# A minibinder against a bacterial PIN domain nuclease

The starting design was an 83-residue helical minibinder set against the PIN domain nuclease of a bacterial toxin-antitoxin system.

Target sequence: MRYLLDTHVWLWLQTQPERVSEDVRDRLADGAAQLLLSAASSWEIAIKHALGKLPLPEPPKTYVPSRMRHDSVDGLPVTHAHALHVATLPRHHDDPFDRLIVAQSQLEDIPLVTADPHITRYDVSVVPAV

Starting binder: SEVERLKELIREATRMMRRGELGPENRALVEELLRLAAKLLSPSDADEFARALRRYVAEPGDPSAEDEVGRQFIKVYLILEDQ

Here is the predicted structure of the unmutated complex.
């Protein structure tokens, strides 16, 4: 079973795992589960860090791949098709990173793990993190 | 504001840790971090932060202590961003 983690859920799993429901944590820890992190999340993290809005103990280019390896999380690349698909999404919110991740979830048919209630308005398979 | 001050101090402490410059000699910085955390966070969050920071400062060469305090810096920053 593949799971696409949104940026916030991935950071919570590292810092505040208790904020993710026990049921979801158990499903993500299942040996048959494949956890994915979008390149859009890496981009969001790099931007927030550069703006001084997310302190990291290492530079993003070191921190993110190291934590992905530690957590057994695979990368999901962003393609032109993913980026252009964003244009078809209704405007339920304005976050460009979240909108790109939603587009990827739709096109790749991968359930999106999120706590953001705005995401449930999209036509995506949502795994509620809370 | 004290929220913005705590965020600023966390950014400074994180930079110092990356450079190997955060340790027991930074008493004033550590005490101000702990004071603001106790004021601005829930008691359990403040306690977790305090334990991780004190452990790291006592053993700055310990990779486990460094990993724990690094996660706490991220955690507290995210909590403050939600306010």
């Amino acid at each position: 079973m593949r799971y696409l983690l949104d940026t916030h859920v991935w950071l919570w799993l590292q810092t505040q795992p208790e904020r993710v429901s026990e049921d979801v944590r158990d499903r993500l820890a299942d040996g048959a589960a494949q956890l994915l992190l979008s390149a859009a999340s890496s981009w969001e993290i790099a931007i927030k860090h550069a703006l001084g809005k997310l302190p990291l103990p290492e530079p993003p280019k070191t921190y993110v791949p190291s934590r992905m390896r530690h957590d057994s999380v695979d990368g999901l690349p962003v393609t032109h098709a993913h980026a252009l698909h964003v244009a078809t999404l209704p405007r339920h919110h304005d976050d460009p990173f979240d909108r790109l991740i939603v587009a990827q979830s739709q096109l790749e048919d991968i359930p999106l793990v999120t706590a953001d209630p705005h995401i449930t308005r999209y036509d995506v398979s949502v795994v509620p993190a809370v | 504001s004290e929220v913005e001050r705590l965020k600023e101090l966390i950014r400074e402490a994180t930079r110092m840790m990356r450079r190997g410059e955060l340790g027991p000699e930074n008493r004033a910085l550590v005490e101000e971090l702990l004071r603001l955390a106790a004021k601005l966070l829930s008691p359990s969050d403040a306690d977790e932060f305090a334990r991780a920071l004190r452990r790291y400062v006592a053993e700055p060469g310990d990779p486990s202590a460094e990993d724990e305090v690094g996660r706490q810096f991220i955690k507290v920053y995210l909590i403050l961003e939600d306010q």

Binder helix 1 laid I10, R11, T14, M17 and R18 along the target loop from G52 to P57. Helix 4 met that loop through I74 and Y77, while I74, K75 and L78 covered target L11, T15, Q16 and Y63. All structures and binding effects were computed predictions, not measurements.

Mutations always refer to the binder, and the baseline is the best design at each point.

## 1. K75A

For the K75A variant, the interface was predicted to bind about as well as the start, which remained the baseline. Alanine kept lysine's contact with target Q16 but lost T15. Binder R71 picked up that contact, perhaps compensating.

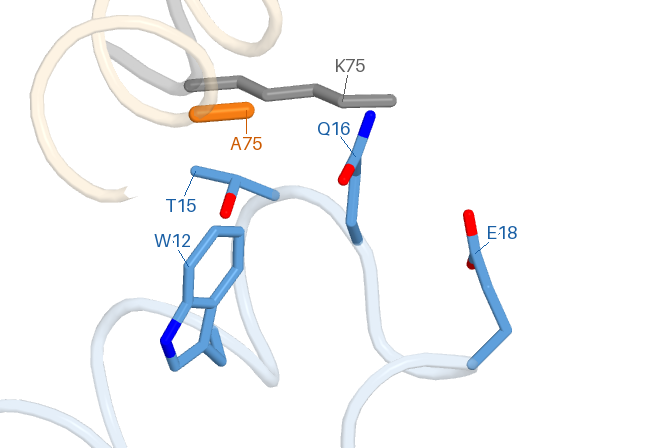
K75A beside target T15 and Q16, with the old side chain gray, the new one orange and target residues blue. The close-ups each come from a single predicted structure, whose polar contacts are dashed; the description keeps to bonds found in a majority of the models.

## 2. R18F

In the computational screen, R18F was predicted to weaken binding greatly. Arginine had rested against target P57, and phenylalanine yielded no reliable complex. A rigid, nonpolar ring may be a poor substitute for a flexible, charged chain here.

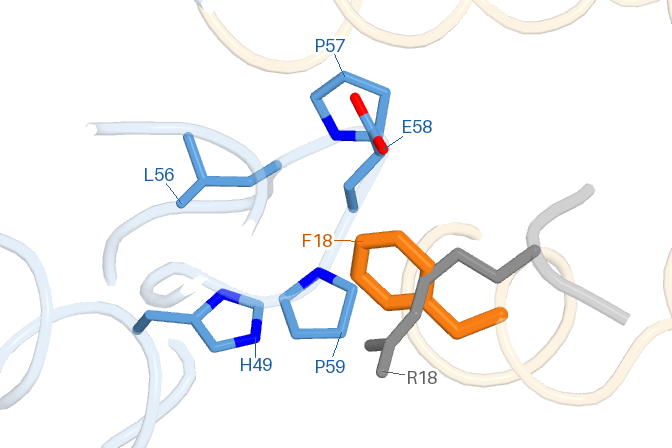
R18F near target H49 and P57.

## 3. T14W

The T14W variant was expected to bind far less strongly than the baseline. Threonine had fitted against target P55 and L56, where tryptophan was probably too bulky, although the variant could not be placed with confidence.

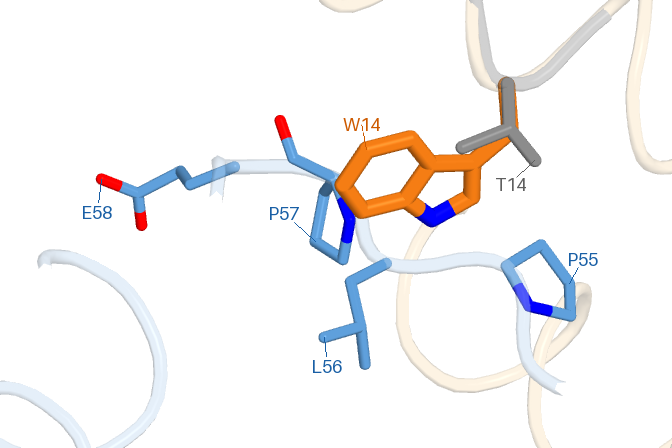
T14W, overlaid on the earlier design's pose, beside target P55 and L56.

## 4. K75L

The predicted effect of K75L on binding was negative. Lysine had touched target T15 and Q16, but no dependable arrangement emerged for leucine. Since alanine was tolerated, branching seems a likelier cause than lost charge.

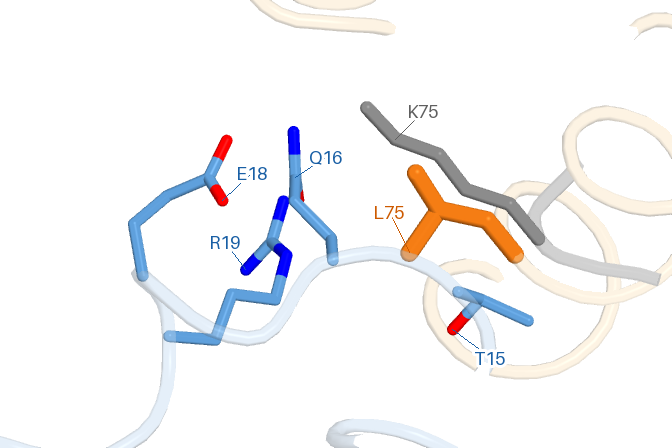
K75L near target T15, Q16 and E18.

## 5. K75N

With K75N, the interface was modelled to bind worse, and its geometry was uncertain. Asparagine's short, polar side chain may have suited target T15 and Q16 less well than lysine's slender stem.

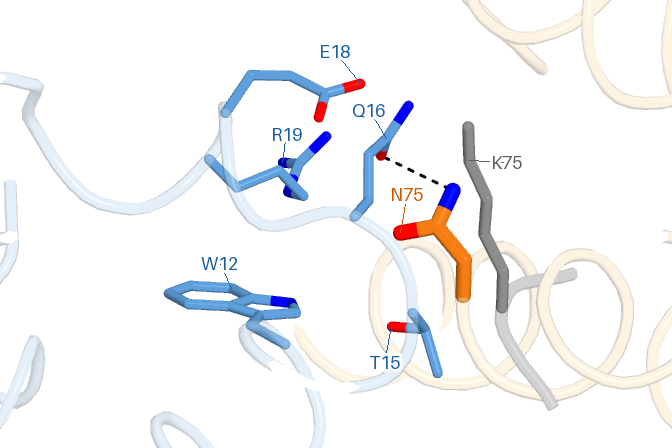
K75N near target W12, T15 and Q16.

## 6. R18K

R18K was predicted to weaken binding sharply. The positive charge beside target P57 was conserved, yet no convincing complex formed, suggesting a need for arginine's reach or its flat, hydrogen-bonding guanidinium group.

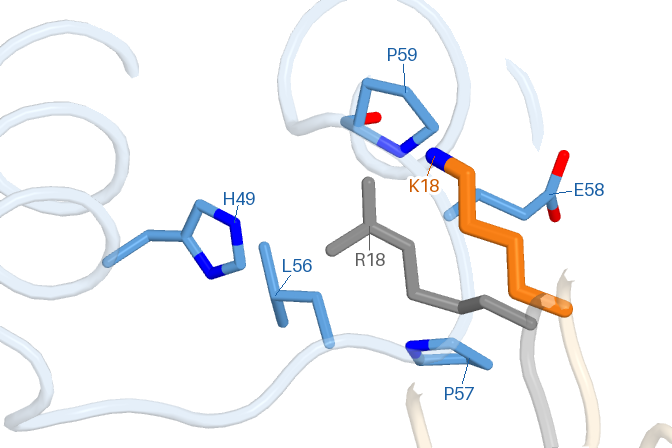
R18K beside target H49, P57 and P59.

## 7. T14F and Y77D

This variant was computed to bind much less strongly than the baseline, and had no trustworthy pose. Binder T14 had touched target P55 and L56, while Y77 had covered target K53 and P55 and hydrogen-bonded to the G52 backbone. Crowding at 14 or loss of the ring at 77 could be responsible.

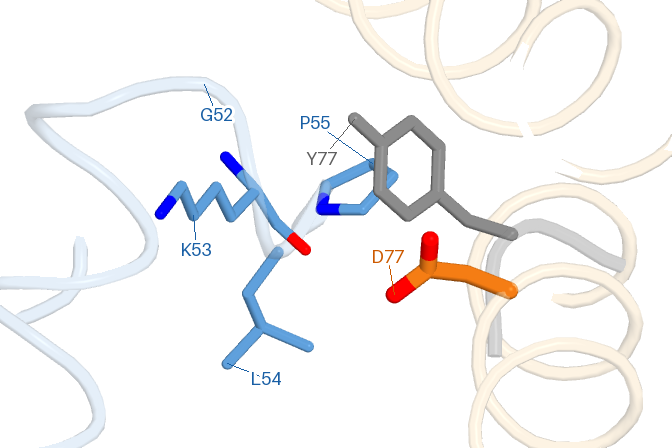
Y77D beside target G52, K53 and P55.

## 8. R11I

The predicted effect of R11I was strongly positive, and it became the baseline. Arginine had touched target G52 and bonded to its backbone. Isoleucine gave up that bond but packed against target G52, L54 and P55, suggesting that this bend prefers a compact hydrophobic group. Elsewhere, binder K75 gained a salt bridge to target E18, R71 met target T15, and Y77 shifted its hydrogen bond to the target K53 backbone.

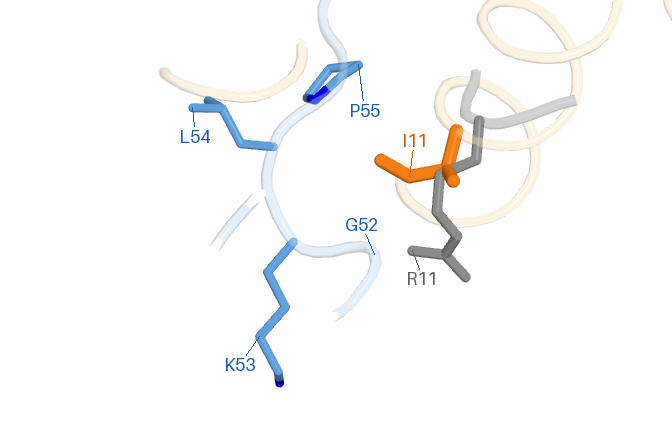
R11I beside target G52, L54 and P55.

## 9. T14F and Y77K

With T14F and Y77K, the interface was predicted to bind far worse, and no reliable placement emerged. The pair again added bulk beside target P55 and L56 and removed the ring lying on target K53 and P55, so neither mutation could be blamed alone.

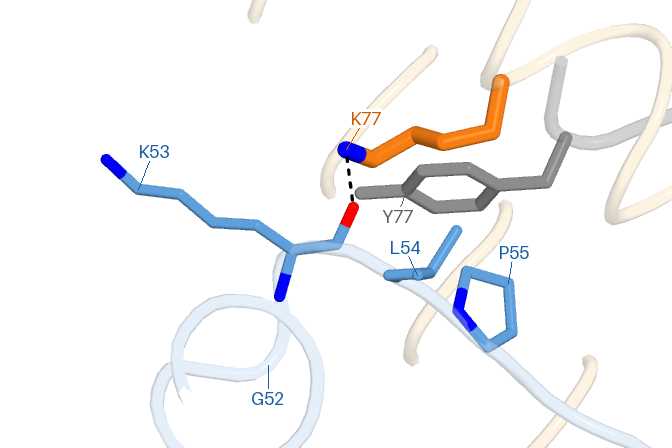
Y77K beside target K53 and P55.

## 10. R71E

In the screen, R71E was predicted to weaken binding severely. Arginine had leaned on target T15, whereas the shorter glutamate only grazed target T15 and R67. Lost packing may have outweighed any attraction to that target arginine.

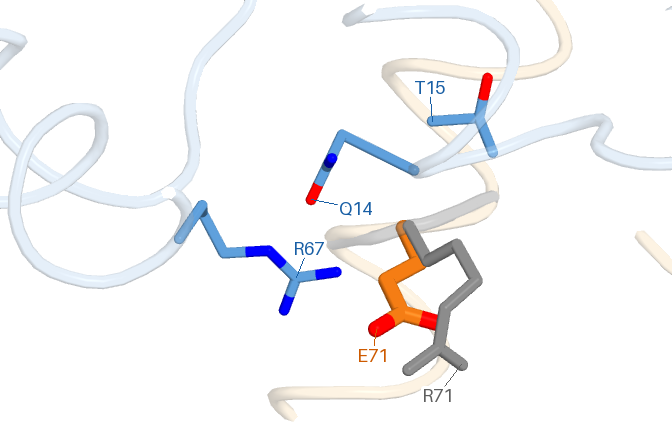
R71E near target Q14, T15 and R67.

## 11. I11F and R18H

The double mutant was expected to bind far less strongly than the baseline. Phenylalanine kept isoleucine's partners and added target H49. Histidine lost arginine's hydrogen bond to that residue and its contact with target P59, bonding instead to the target backbone from L56 to E58. Binder R71 and K75 lost target T15 and E18 respectively, so the new loop contacts may have come at helix 4's expense.

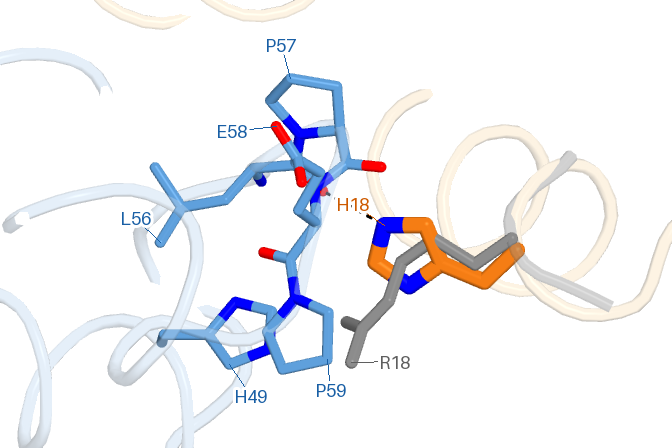
R18H near target H49, L56, P57 and E58.

## 12. K75N and Y77I

The computed effect of this pair was negative. Asparagine exchanged the salt bridge to target E18 for a hydrogen bond to Q16. Isoleucine retained target P55 but lost both packing and hydrogen bonding at K53. Either change could have contributed.

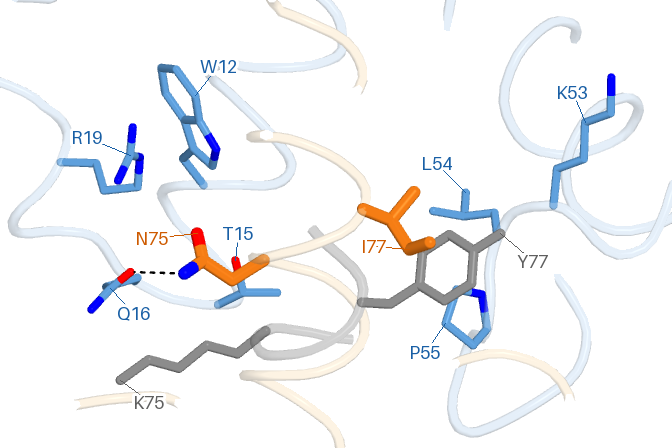
K75N and Y77I with target Q16, K53 and P55.

## 13. D67R and D82E

For this variant, the interface was predicted to bind better, and both mutations entered the baseline. Binder position 67 made no persistent contact before or after, and position 82 kept its salt bridge to target R19. The contacts did not explain the gain.

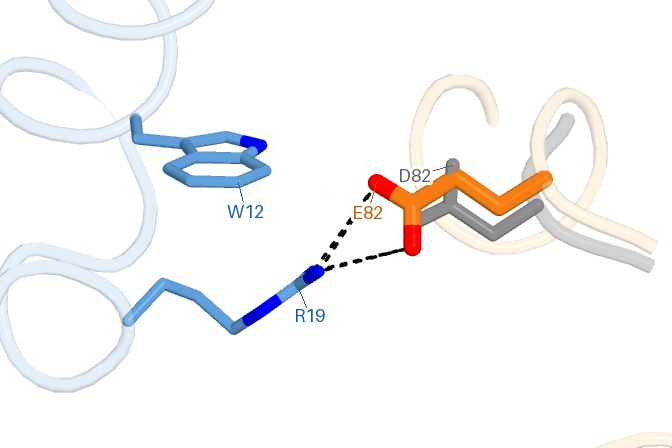
D82E near target W12 and R19.

## 14. I11R

I11R was predicted to weaken binding greatly. Arginine recovered its bond to the target G52 backbone but lost L54 and P55. This reversal supported the inference that nonpolar packing mattered more here than the hydrogen bond.

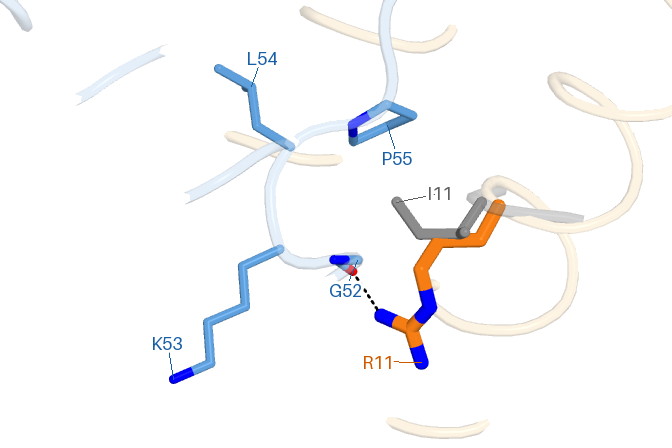
I11R beside target G52, L54 and P55.

## 15. I11L and L78E

This design was modelled to bind much less strongly than the baseline. Leucine at binder position 11 missed target L54. Glutamate at 78 abandoned a hydrophobic contact with target L11 for hydrogen bonds to target T15 and Q16. Both changes removed nonpolar packing, which the new bonds apparently did not repay.

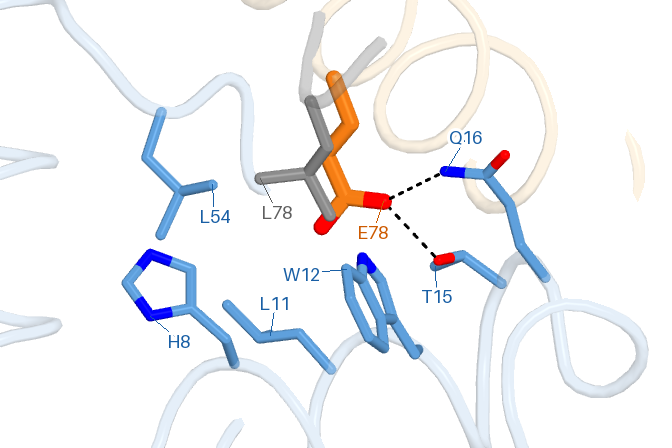
L78E near target L11, T15 and Q16.

## 16. I11R and K75F

The predicted effect of I11R with K75F was strongly negative, and the bound arrangement was unresolved. The pair removed the isoleucine against target L54 and P55 and the lysine paired with target E18. I11R alone had been very costly, leaving phenylalanine's share unknown.

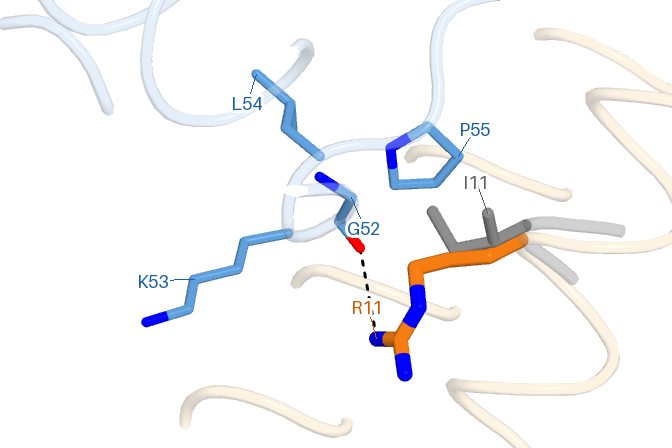
I11R alongside target G52 through P55.

## 17. E66Y

For E66Y, the interface was computed to bind better, and the mutation was carried forward. Glutamate had made no lasting contact, whereas tyrosine lay against target P57 and hydrogen-bonded to its backbone. Aromatic rings pack well on proline, which plausibly helped. Binder R18 also gained a backbone bond, and I74 a packing contact, with target L56.

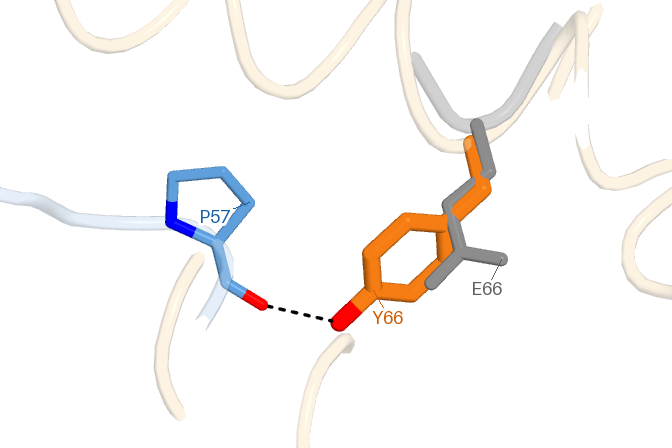
E66Y beside target P57.

## 18. R71P

The R71P variant was predicted to bind far less strongly than the baseline. Proline scarcely reached arginine's partner, target T15. Binder I11 also lost target L54, R18 its bond to target L56, and K75 its salt bridge. Lacking a backbone NH, proline may have disturbed helix 4 and thus the wider interface.

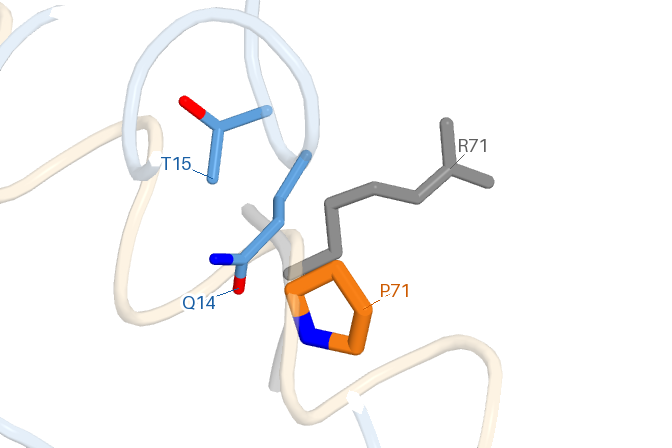
R71P near target Q14 and T15.

## What the target wants from a binder

Design 17 was the best overall, carrying R11I, E66Y, D67R and D82E. Its interface was confidently modelled, and its predicted binding far exceeded that of the start.

Final sequence: SEVERLKELIIEATRMMRRGELGPENRALVEELLRLAAKLLSPSDADEFARALRRYVAEPGDPSAYREVGRQFIKVYLILEEQ

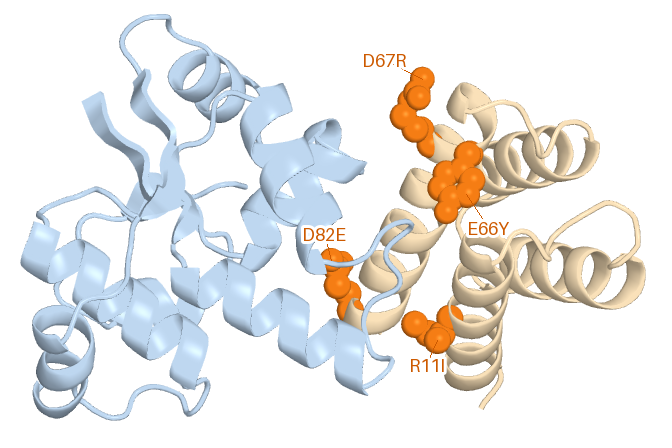
The final complex, with the target pale blue, the binder pale orange and side chains that differ from the start as orange spheres.

The predictions favor close packing along the target's proline-rich loop: isoleucine at binder position 11 against target L54 and P55, a small residue such as threonine at 14, and arginine at 18 reaching target H49 and the loop backbone. Tyrosines at binder positions 66 and 77 each combine proline packing with a backbone hydrogen bond.

On the neighboring surface, they favor binder R71 against target T15 and probably a hydrophobic residue at 78 against target L11. Binder K75 and E82 complement target E18 and R19, although alanine was tolerated at 75 in the starting design.

The predictions argue against bulk at binder position 14, arginine at 11, leucine or asparagine at 75, glutamate or proline at 71, and even lysine at 18. Added hydrogen bonds generally fared better when they accompanied packing than when they replaced it.